Biochemist: The target is a copper-binding protein: MTPDNAFEPATVTIGVGERVGWINDSEWGHTVTAYEDGIPDEAAFFTTGEYDTERAARDAWPDGDLEVGETYEHTFEVAGEYDYFCVPHEDEMVGTVIVKDE

The starting nanobody, numbered sequentially along its chain, is: EVQLVESGGGLVQPGGSLRLSCAASGFTFSDALMSWVRQAPGKGLEWIGRITPSGTPRYNPSLKSLVTISRDNSKNTLYLQMNSLRAEDTATYYCARGPYEEGRGGFYFFRFWGQGTTVTVSS

This is the structural model for those sequences.
Amino acid sequence: MTPDNAFEPATVTIGVGERVGWINDSEWGHTVTAYEDGIPDEAAFFTTGEYDTERAARDAWPDGDLEVGETYEHTFEVAGEYDYFCVPHEDEMVGTVIVKDE
Amino acid sequence: EVQLVESGGGLVQPGGSLRLSCAASGFTFSDALMSWVRQAPGKGLEWIGRITPSGTPRYNPSLKSLVTISRDNSKNTLYLQMNSLRAEDTATYYCARGPYEEGRGGFYFFRFWGQGTTVTVSS
Repeated sequence: MTPDNAFEPATVTIGVGERVGWINDSEWGHTVTAYEDGIPDEAAFFTTGEYDTERAARDAWPDGDLEVGETYEHTFEVAGEYDYFCVPHEDEMVGTVIVKDE
Repeated sequence: EVQLVESGGGLVQPGGSLRLSCAASGFTFSDALMSWVRQAPGKGLEWIGRITPSGTPRYNPSLKSLVTISRDNSKNTLYLQMNSLRAEDTATYYCARGPYEEGRGGFYFFRFWGQGTTVTVSS
């Protein structure tokens, strides 16, 4: 039984340089936080909030979340697979962006 | 090839009204949830709302009284009606495809494919 703690869809495929983002139309605050070891070596770390590392993003919770009605935008410039998660809901709220260089 | 083309922006006086359009192609528009977002100069993106394939809208609570989202599936077109416009509504407005599934609410991925249409509210 699925609560509202999920990235929809969990896996997406996009092209390099596409302007994309997440919309929080749920009932709770969430983060979009990259696994540092789950993204391409050349890619920059990303997270909601202004944190430079995965550890900092994890330590900041409940700060750095995307509140209800807010949007987080990111442009993926390096092809590869990007695994990410929501800090407070990591057990069930994970996702993957696949970025293709066409 | 998915394309979203926003139009209808321009200069409008405070208190005025404006209707924005988003022409969609390259996907089955009638099956898709569609969203409007905006970006004021120097600010982040703000979600305005989304509308289901069947036409049921849901809005950002802070903007609910100011906007109406509608769609015409026969024309593959998404609309944003804005009323009682204020200087703070000055922004570039974008339509986006997503979320894909009908739902009660959630944390959704979306894509921008247009350049947006700029609304300037100024006397």

Structural biologist: Every structure and binding effect we discuss is a computational prediction, not a measurement.

Biochemist: The first variant changes Phe109 to Asn in the binder's CDR3. The phenylalanine lies against target Val12, Ile14, Val20 and Trp22 and shares a backbone hydrogen bond with Glu8. Does this substitution mature affinity?

Structural biologist: No, it erodes predicted affinity, and no reliable pose emerges. A small polar amide is probably a poor match for that hydrophobic patch. The starting design remains our template, the best so far, on which the next variant is built.

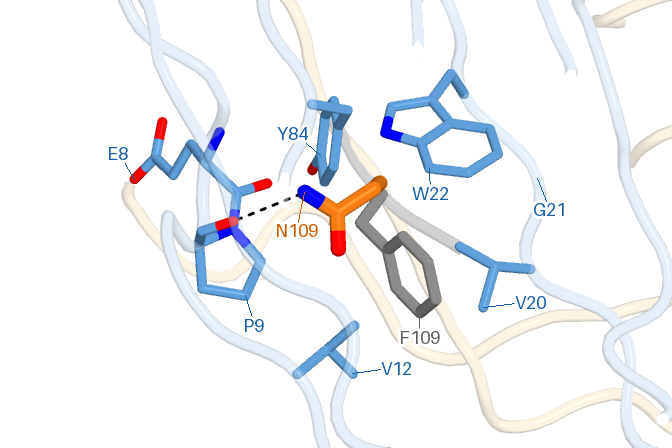
Binder Phe109 to Asn, with the old side chain gray, the new one orange, and target residues including Val12, Val20 and Trp22 blue. Each close-up shows one of several predicted models, with close polar atoms joined by dashes; the text follows the consensus of the predictions, so the two can differ.

Biochemist: Next come Tyr108 to Phe, Phe109 to Arg, Phe110 to Arg and Arg111 to Leu. This stretch hydrogen-bonds to the target's backbone at Glu8, Thr13, Gly21 and Ile23, and covers Val20 and Trp22. Does the set weaken or strengthen binding?

Structural biologist: It greatly weakens predicted binding, leaving the pose uncertain. Two arginines on a largely nonpolar surface may be costly, but the four effects cannot be separated.

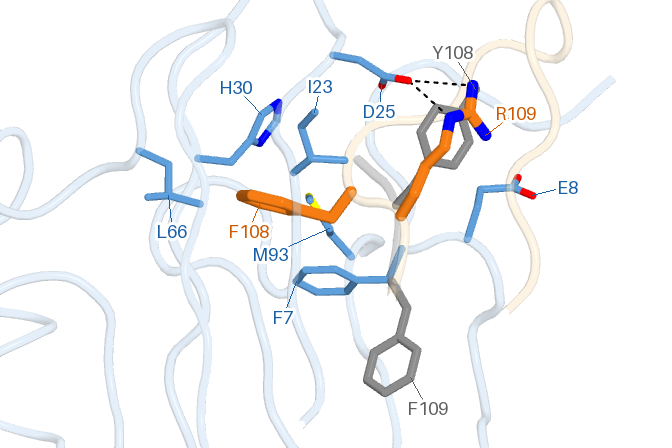
Binder Phe109 to Arg and Tyr108 to Phe, with target Glu8, Ile23 and Asp25.

Biochemist: Binder Gly106 makes backbone hydrogen bonds with target Asp25 and Ser26. After Gly106 to Tyr, does the nanobody bind more or less avidly?

Structural biologist: Far more avidly, the prediction suggests. Tyr106 keeps those bonds, rests against target Pro3, Asp25 and Ser26, and bonds through its backbone to Glu8. The backbones of binder Arg104 and Gly105 also reach target Glu8, and Arg104 pairs with target Asp4. The added packing may help seat the whole loop. This becomes the template.

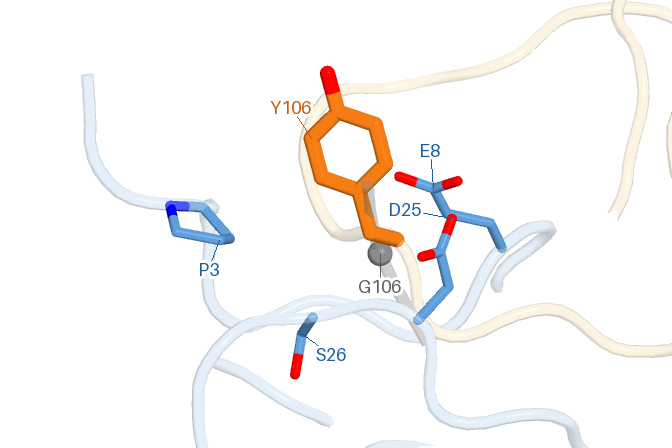
Binder Gly106 to Tyr, with target Pro3, Glu8, Asp25 and Ser26.

Biochemist: Binder Arg111 forms a salt bridge with target Glu18 and touches Val20. Is binding enhanced by Arg111 to Phe?

Structural biologist: No, predicted binding is sharply diminished. This particular template may depend on the salt bridge, though there is no dependable pose to confirm that.

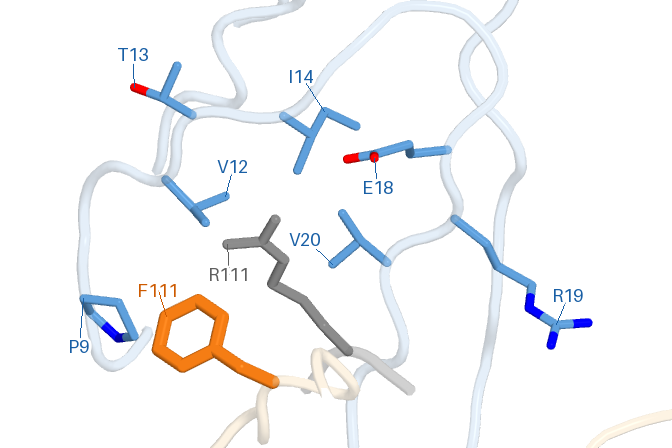
Binder Arg111 to Phe, with target Ile14, Glu18 and Val20.

Biochemist: Binder Phe112 leans on target Arg19 and pairs with its backbone. With Phe112 to Tyr, is binding tighter or looser than the template's?

Structural biologist: Much looser, as modelled. The tyrosine keeps both interactions and binder Trp47 gains contact with target Thr71, but binder Arg104 lets go of target Asp4 and Glu8. The local contacts do not explain so large a drop.

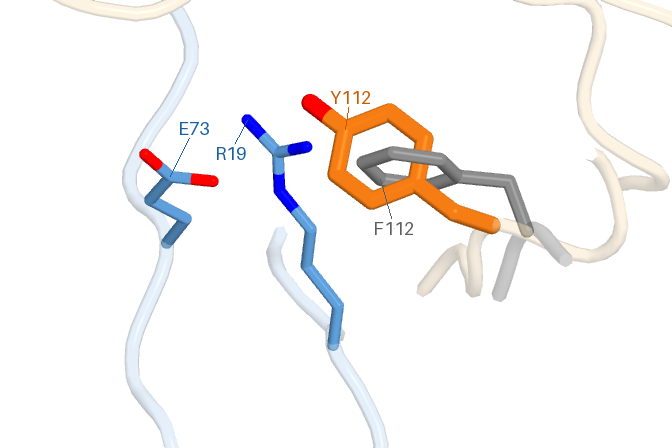
Binder Phe112 to Tyr, with target Arg19 and Glu73.

Biochemist: Now take Gly98 to Ile, Tyr100 to Ser, Tyr106 to Gly and Arg111 to Phe. The first two have no stable target contact, Tyr106 covers target Pro3, Asp25 and Ser26, and Arg111 pairs with target Glu18. How does the interaction change?

Structural biologist: It is predicted to be enhanced, and all four substitutions enter the template. Phe111 lies across target Val12, Ile14, Glu18 and Val20, Ser100 meets target Glu8, and Ile98 grazes target Ile23. Gly106 retains the backbone bonds to target Asp25 and Ser26, while binder Trp113 and Gly114 gain hydrogen bonds to target Glu18 and Arg19. Since Phe111 alone was harmful, its fit to this mostly hydrophobic patch probably depends on the rest of the loop.

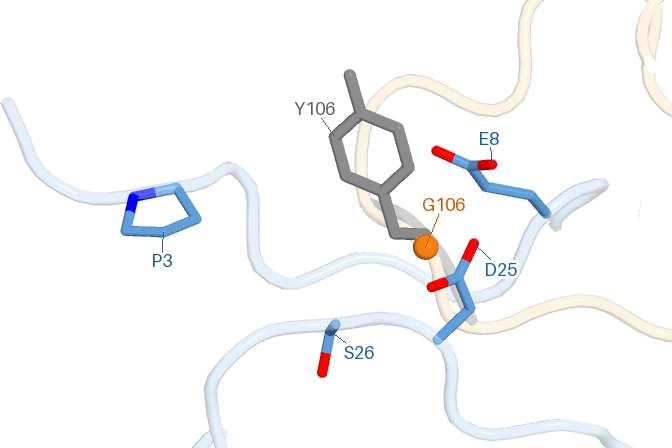
Binder Tyr106 to Gly, with target Pro3, Glu8, Asp25 and Ser26.

Biochemist: Would Ser100 to Tyr, Gly105 to Thr, Gly106 to Asn and Phe111 to Ala mature affinity? The first two contact target Glu8, the third Asp25 and Ser26, and the last the patch around Ile14.

Structural biologist: No, computed affinity falls steeply, with no convincing placement of the binder. Alanine would cover less hydrophobic surface, and replacing both glycines may strain the loop.

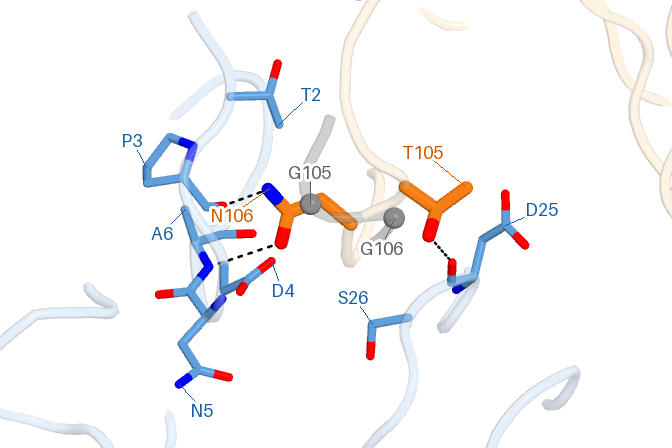
Binder Gly106 to Asn and Gly105 to Thr, with target Asp4, Asp25 and Ser26.

Biochemist: Consider Gly103 to Ala, Gly106 to Ala, Phe107 to Tyr and Phe112 to His. Phe107 occupies a pocket of target Phe7, Trp22, Asn24, His30, Val32, Leu66 and Met93. The others meet target Glu8, Asp25 and Ser26, and Arg19 and Val20. Does binding weaken or strengthen?

Structural biologist: It weakens markedly in the prediction. Tyr107 loses target Trp22, Val32 and Leu66, perhaps because its hydroxyl suits the nonpolar pocket poorly. Ala106 touches target Asp4 but loses the Ser26 bond, His112 only brushes target Arg19, and Ala103 makes no lasting contact. Any of these could contribute.

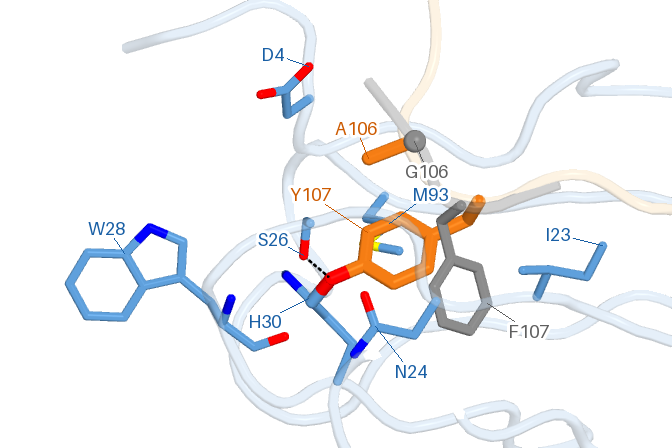
Binder Phe107 to Tyr and Gly106 to Ala, with target Asp4, Asn24, His30 and Met93.

Biochemist: Next are Arg58 to Glu in CDR2, Arg104 to Phe, Tyr108 to Phe and Phe110 to Gly. Arg58 and Tyr108 bond to target Asp25, Arg104 to target Glu8, and Phe110 covers target Gly21, Trp22 and Ile23. Is binding more or less avid?

Structural biologist: Far less avid, by prediction, and the pose is unresolved. Glutamate may repel target Asp25, while glycine removes a ring from the target's strand.

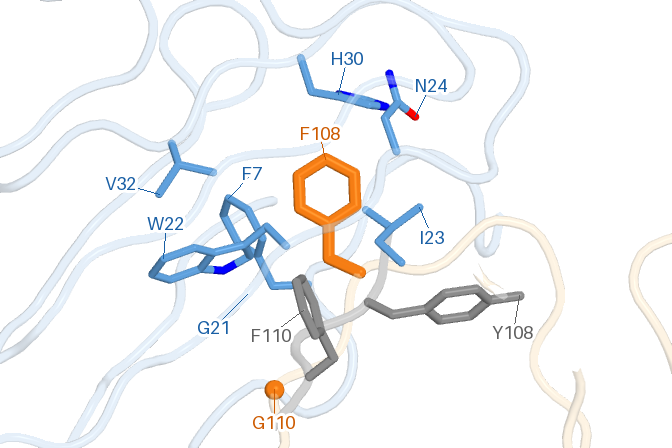
Binder Tyr108 to Phe and Phe110 to Gly, with target Gly21, Trp22 and Ile23.

Biochemist: Is binding enhanced by Phe110 to Arg alone? Besides covering that strand, the phenylalanine pairs with the backbone of target Gly21.

Structural biologist: No, modelled binding is greatly diminished, without a trustworthy pose. A flexible, charged side chain probably cannot replace a flat ring lying over the strand.

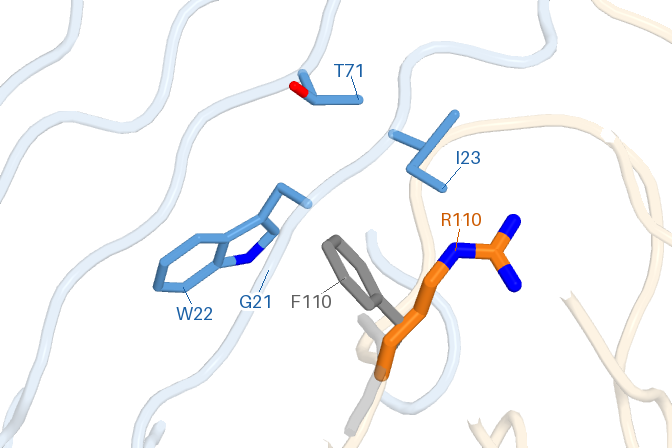
Binder Phe110 to Arg, with target Gly21, Trp22, Ile23 and Thr71.

Biochemist: What about Gly103 to Ile, Phe107 to Glu, Phe109 to Tyr and Phe110 to Lys? The glycine skims target Glu8, and the rings engage the target's pocket, hydrophobic patch and strand. Tighter or looser than the template?

Structural biologist: Much looser binding is expected, and no clear arrangement appears. Burying charges where two of those rings sat is a plausible cause.

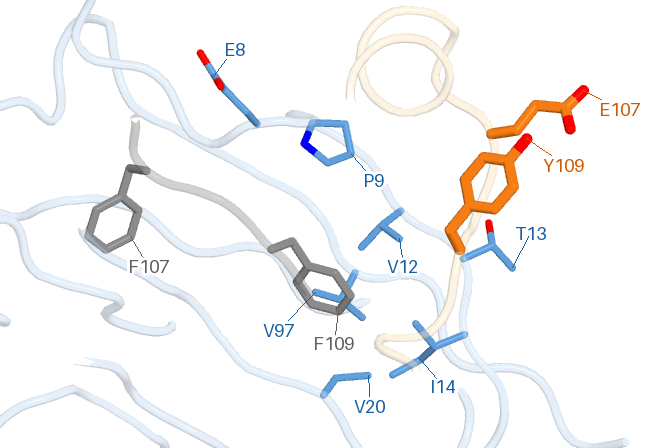
Binder Phe107 to Glu and Phe109 to Tyr, overlaid on the template's pose, with target Glu8, Val12 and Val20.

Biochemist: Take Gly103 to Ser, Arg104 to Glu, Phe107 to Trp and Tyr108 to Phe. The first two meet target Glu8, Phe107 fills the pocket, and Tyr108 hydrogen-bonds to target Asp25. How is the interaction altered?

Structural biologist: The computed interaction is strongly diminished. Trp107 keeps the pocket contacts and even bonds to target His30, but Phe108 lacks the bond to target Asp25, and binder residues 103 to 105 release target Glu8. Those losses, or an acid near an acidic surface, could matter as much as the larger ring.

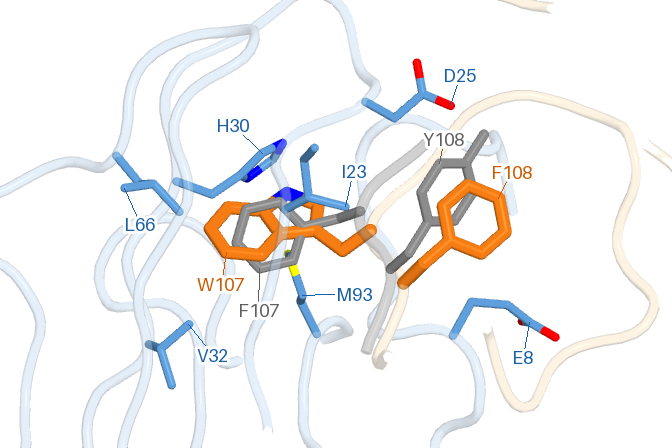
Binder Phe107 to Trp and Tyr108 to Phe, with target Glu8, Asp25, His30 and Leu66.

Biochemist: Would Phe109 to Tyr by itself be affinity-maturing? The original ring sits against target Val12, Ile14, Val20 and Trp22.

Structural biologist: No, it severely erodes predicted affinity. The pose shifts, and Tyr109 instead touches target Glu8 and Asp25 and pairs with Ile23, roughly where binder Tyr108 was. The hydrophobic patch apparently accommodates even one added hydroxyl poorly.

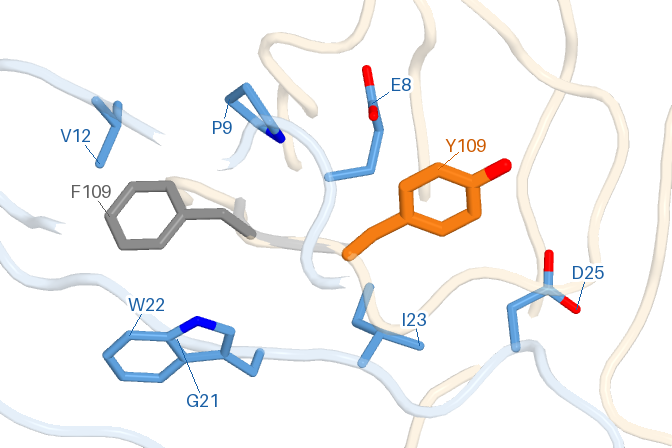
Binder Phe109 to Tyr, with target Glu8, Val12, Ile23 and Asp25.

Biochemist: Do Gly106 to Tyr, Phe107 to Ser, Phe109 to Ile and Phe110 to His weaken or strengthen binding? The glycine bonds to target Asp25 and Ser26, and all three rings touch target Trp22.

Structural biologist: They weaken predicted binding considerably, and the binder finds no settled position. Tyr106 helped earlier, but presumably cannot offset smaller or more polar replacements for three phenylalanines.

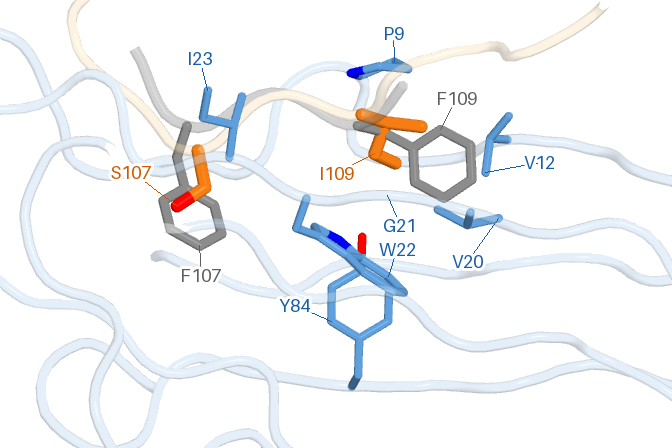
Binder Phe107 to Ser and Phe109 to Ile, with target Val12, Val20 and Trp22.

Biochemist: Now Arg104 to Leu, Gly105 to Arg, Phe110 to Trp and Phe112 to Gln. The first two bond to target Glu8 through their backbones, and the rings lie along target Arg19 through Ile23. More or less avid?

Structural biologist: Much less avid, the model suggests. Trp110 keeps the strand contacts and Arg105 gains a salt bridge to target Glu27. However, the bonds to target Glu8 disappear, Gln112 disengages, and binder Trp113 loses target Glu18. Loosening both ends of the paired stretch may outweigh the gain.

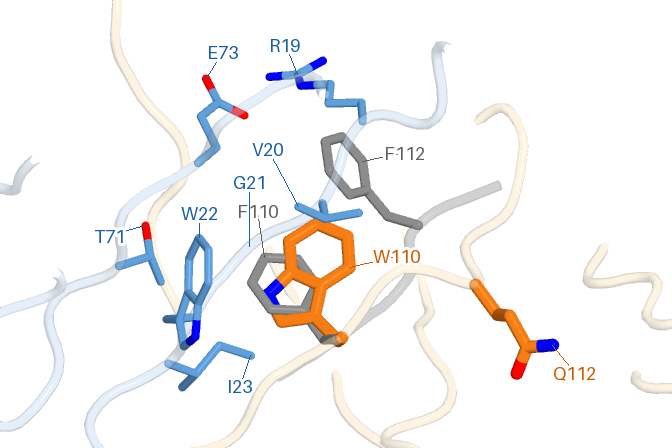
Binder Phe110 to Trp and Phe112 to Gln, with target Arg19, Gly21 and Ile23.

Biochemist: Is binding enhanced by Gly103 to Tyr, Gly105 to Tyr, Tyr108 to Lys and Phe109 to Asn? The glycines adjoin target Glu8, Tyr108 covers target Ile23 and Asp25, and Phe109 occupies the hydrophobic patch.

Structural biologist: No, it is predicted to be heavily diminished, with no credible pose. Asn109 was already unfavorable alone in the starting design, and two bulky tyrosines may crowd the loop.

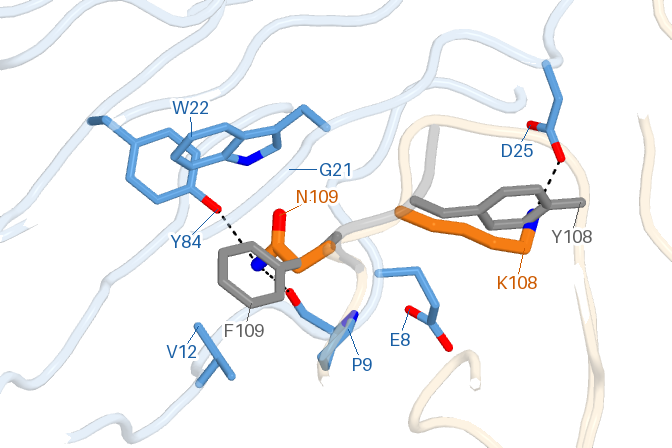
Binder Phe109 to Asn and Tyr108 to Lys, with target Glu8, Val12, Trp22 and Asp25.

Biochemist: Another variant has Gly106 to Lys, Phe107 to Tyr, Phe110 to Lys and Phe112 to Tyr. The original residues engage the target at Asp25, the pocket, Gly21 and Arg19, respectively. Does it bind more tightly or loosely?

Structural biologist: Far more loosely, as computed, and its placement is uncertain. Lys110 may share the difficulty of arginine there, though nothing isolates it.

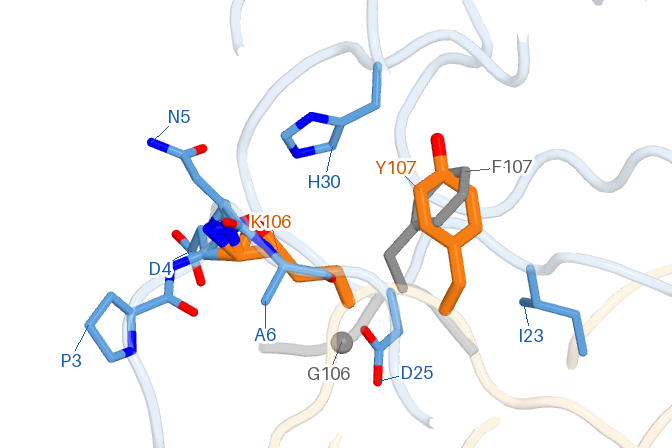
Binder Phe107 to Tyr and Gly106 to Lys, with target Asp4, Asp25 and His30.

Biochemist: How do Ser35 to Gln in CDR1, Arg58 to Lys, Phe107 to Ile and Tyr108 to Asn alter the interaction? Ser35 grazes target Ile23, Arg58 and Tyr108 hold target Asp25, and Phe107 sits in the pocket.

Structural biologist: The predicted interaction is greatly diminished, with no pose firm enough to interpret. Losing two neighboring rings probably leaves both pocket and strand poorly covered.

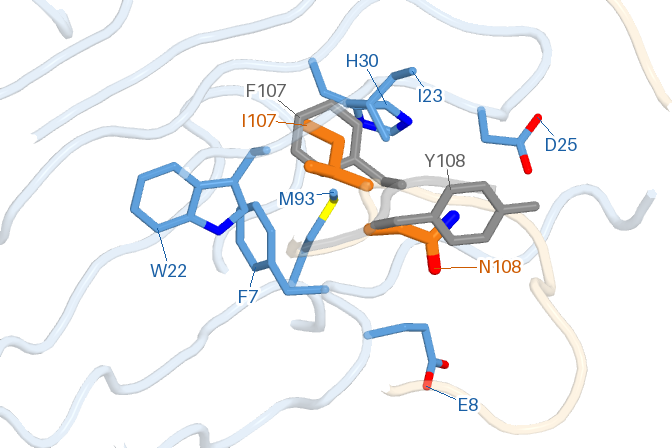
Binder Phe107 to Ile and Tyr108 to Asn, with target Phe7, Trp22, Ile23 and Asp25.

Biochemist: Would Arg58 to His, Gly103 to Ser, Phe110 to Tyr and Phe112 to Tyr mature affinity? Arg58 forms a salt bridge with target Asp25, Gly103 skims target Glu8, and the rings follow target Arg19 through Ile23.

Structural biologist: Yes, predicted affinity improves, and all four are kept. Both tyrosines preserve the backbone pairing and reach target Glu73, with Tyr110 hydrogen-bonding to it. His58 and Ser103 make no steady contact, and binder Arg104 and Gly105 release target Glu8. Reaching that carboxylate may explain the gain, but no substitution earns sole credit, and Tyr112 alone hurt an earlier template.

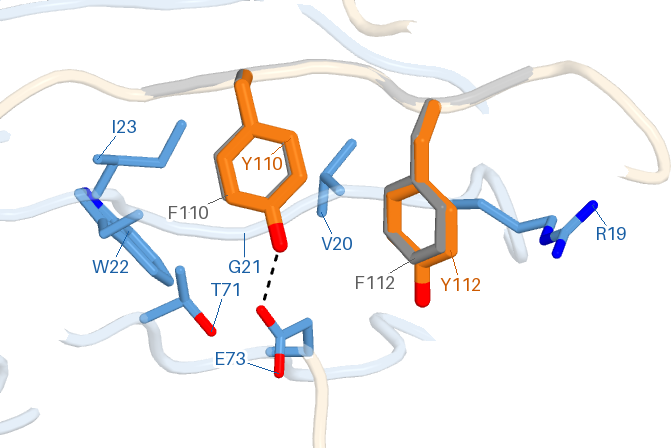
Binder Phe110 to Tyr and Phe112 to Tyr, with target Arg19, Gly21, Ile23 and Glu73.

Biochemist: Which variant ranks highest overall?

Structural biologist: That last one, which has a confidently modelled interface and is predicted to bind far better than the start: EVQLVESGGGLVQPGGSLRLSCAASGFTFSDALMSWVRQAPGKGLEWIGRITPSGTPHYNPSLKSLVTISRDNSKNTLYLQMNSLRAEDTATYYCARIPSEESRGGFYFYFYWGQGTTVTVSS

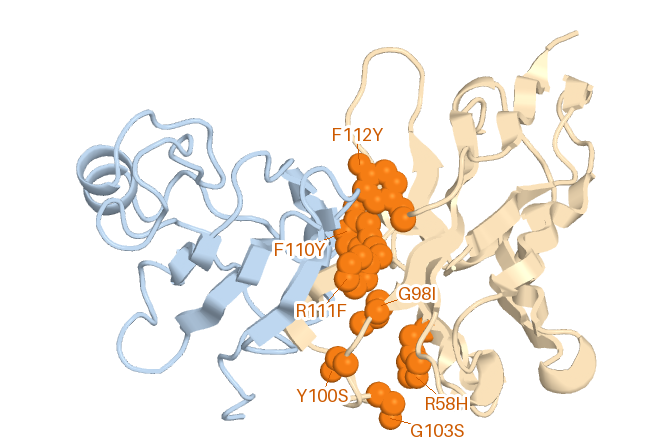
The whole final complex, with the target pale blue, the binder pale orange, and side chains that differ from the start as orange spheres.

Biochemist: What does this target want from a binder?

Structural biologist: The predictions favor a CDR3 that pairs its backbone with the target from Arg19 to Ser26 and at Glu8, presenting aromatic side chains at binder positions 107 through 112. Phenylalanine suits 107, in the pocket, and 109, on the hydrophobic patch, although 107 is never varied alone. Tyrosine suits 108, beside target Asp25, and in the best combination also 110 and 112, beside target Glu73.

Context matters elsewhere. Binder Tyr106 helps the starting loop, whereas Phe111 is favored in the company of Ile98, Ser100 and Gly106. Outside CDR3, binder Trp47 rests on target Ile23, and binder Arg50 keeps a salt bridge to target Asp25.

The predictions disfavor polar groups at binder 109, even a hydroxyl, positive charge at 110, and combinations that strip rings from this stretch. They favor plain rings on the target's nonpolar surfaces, and hydroxyls where a polar partner is within reach.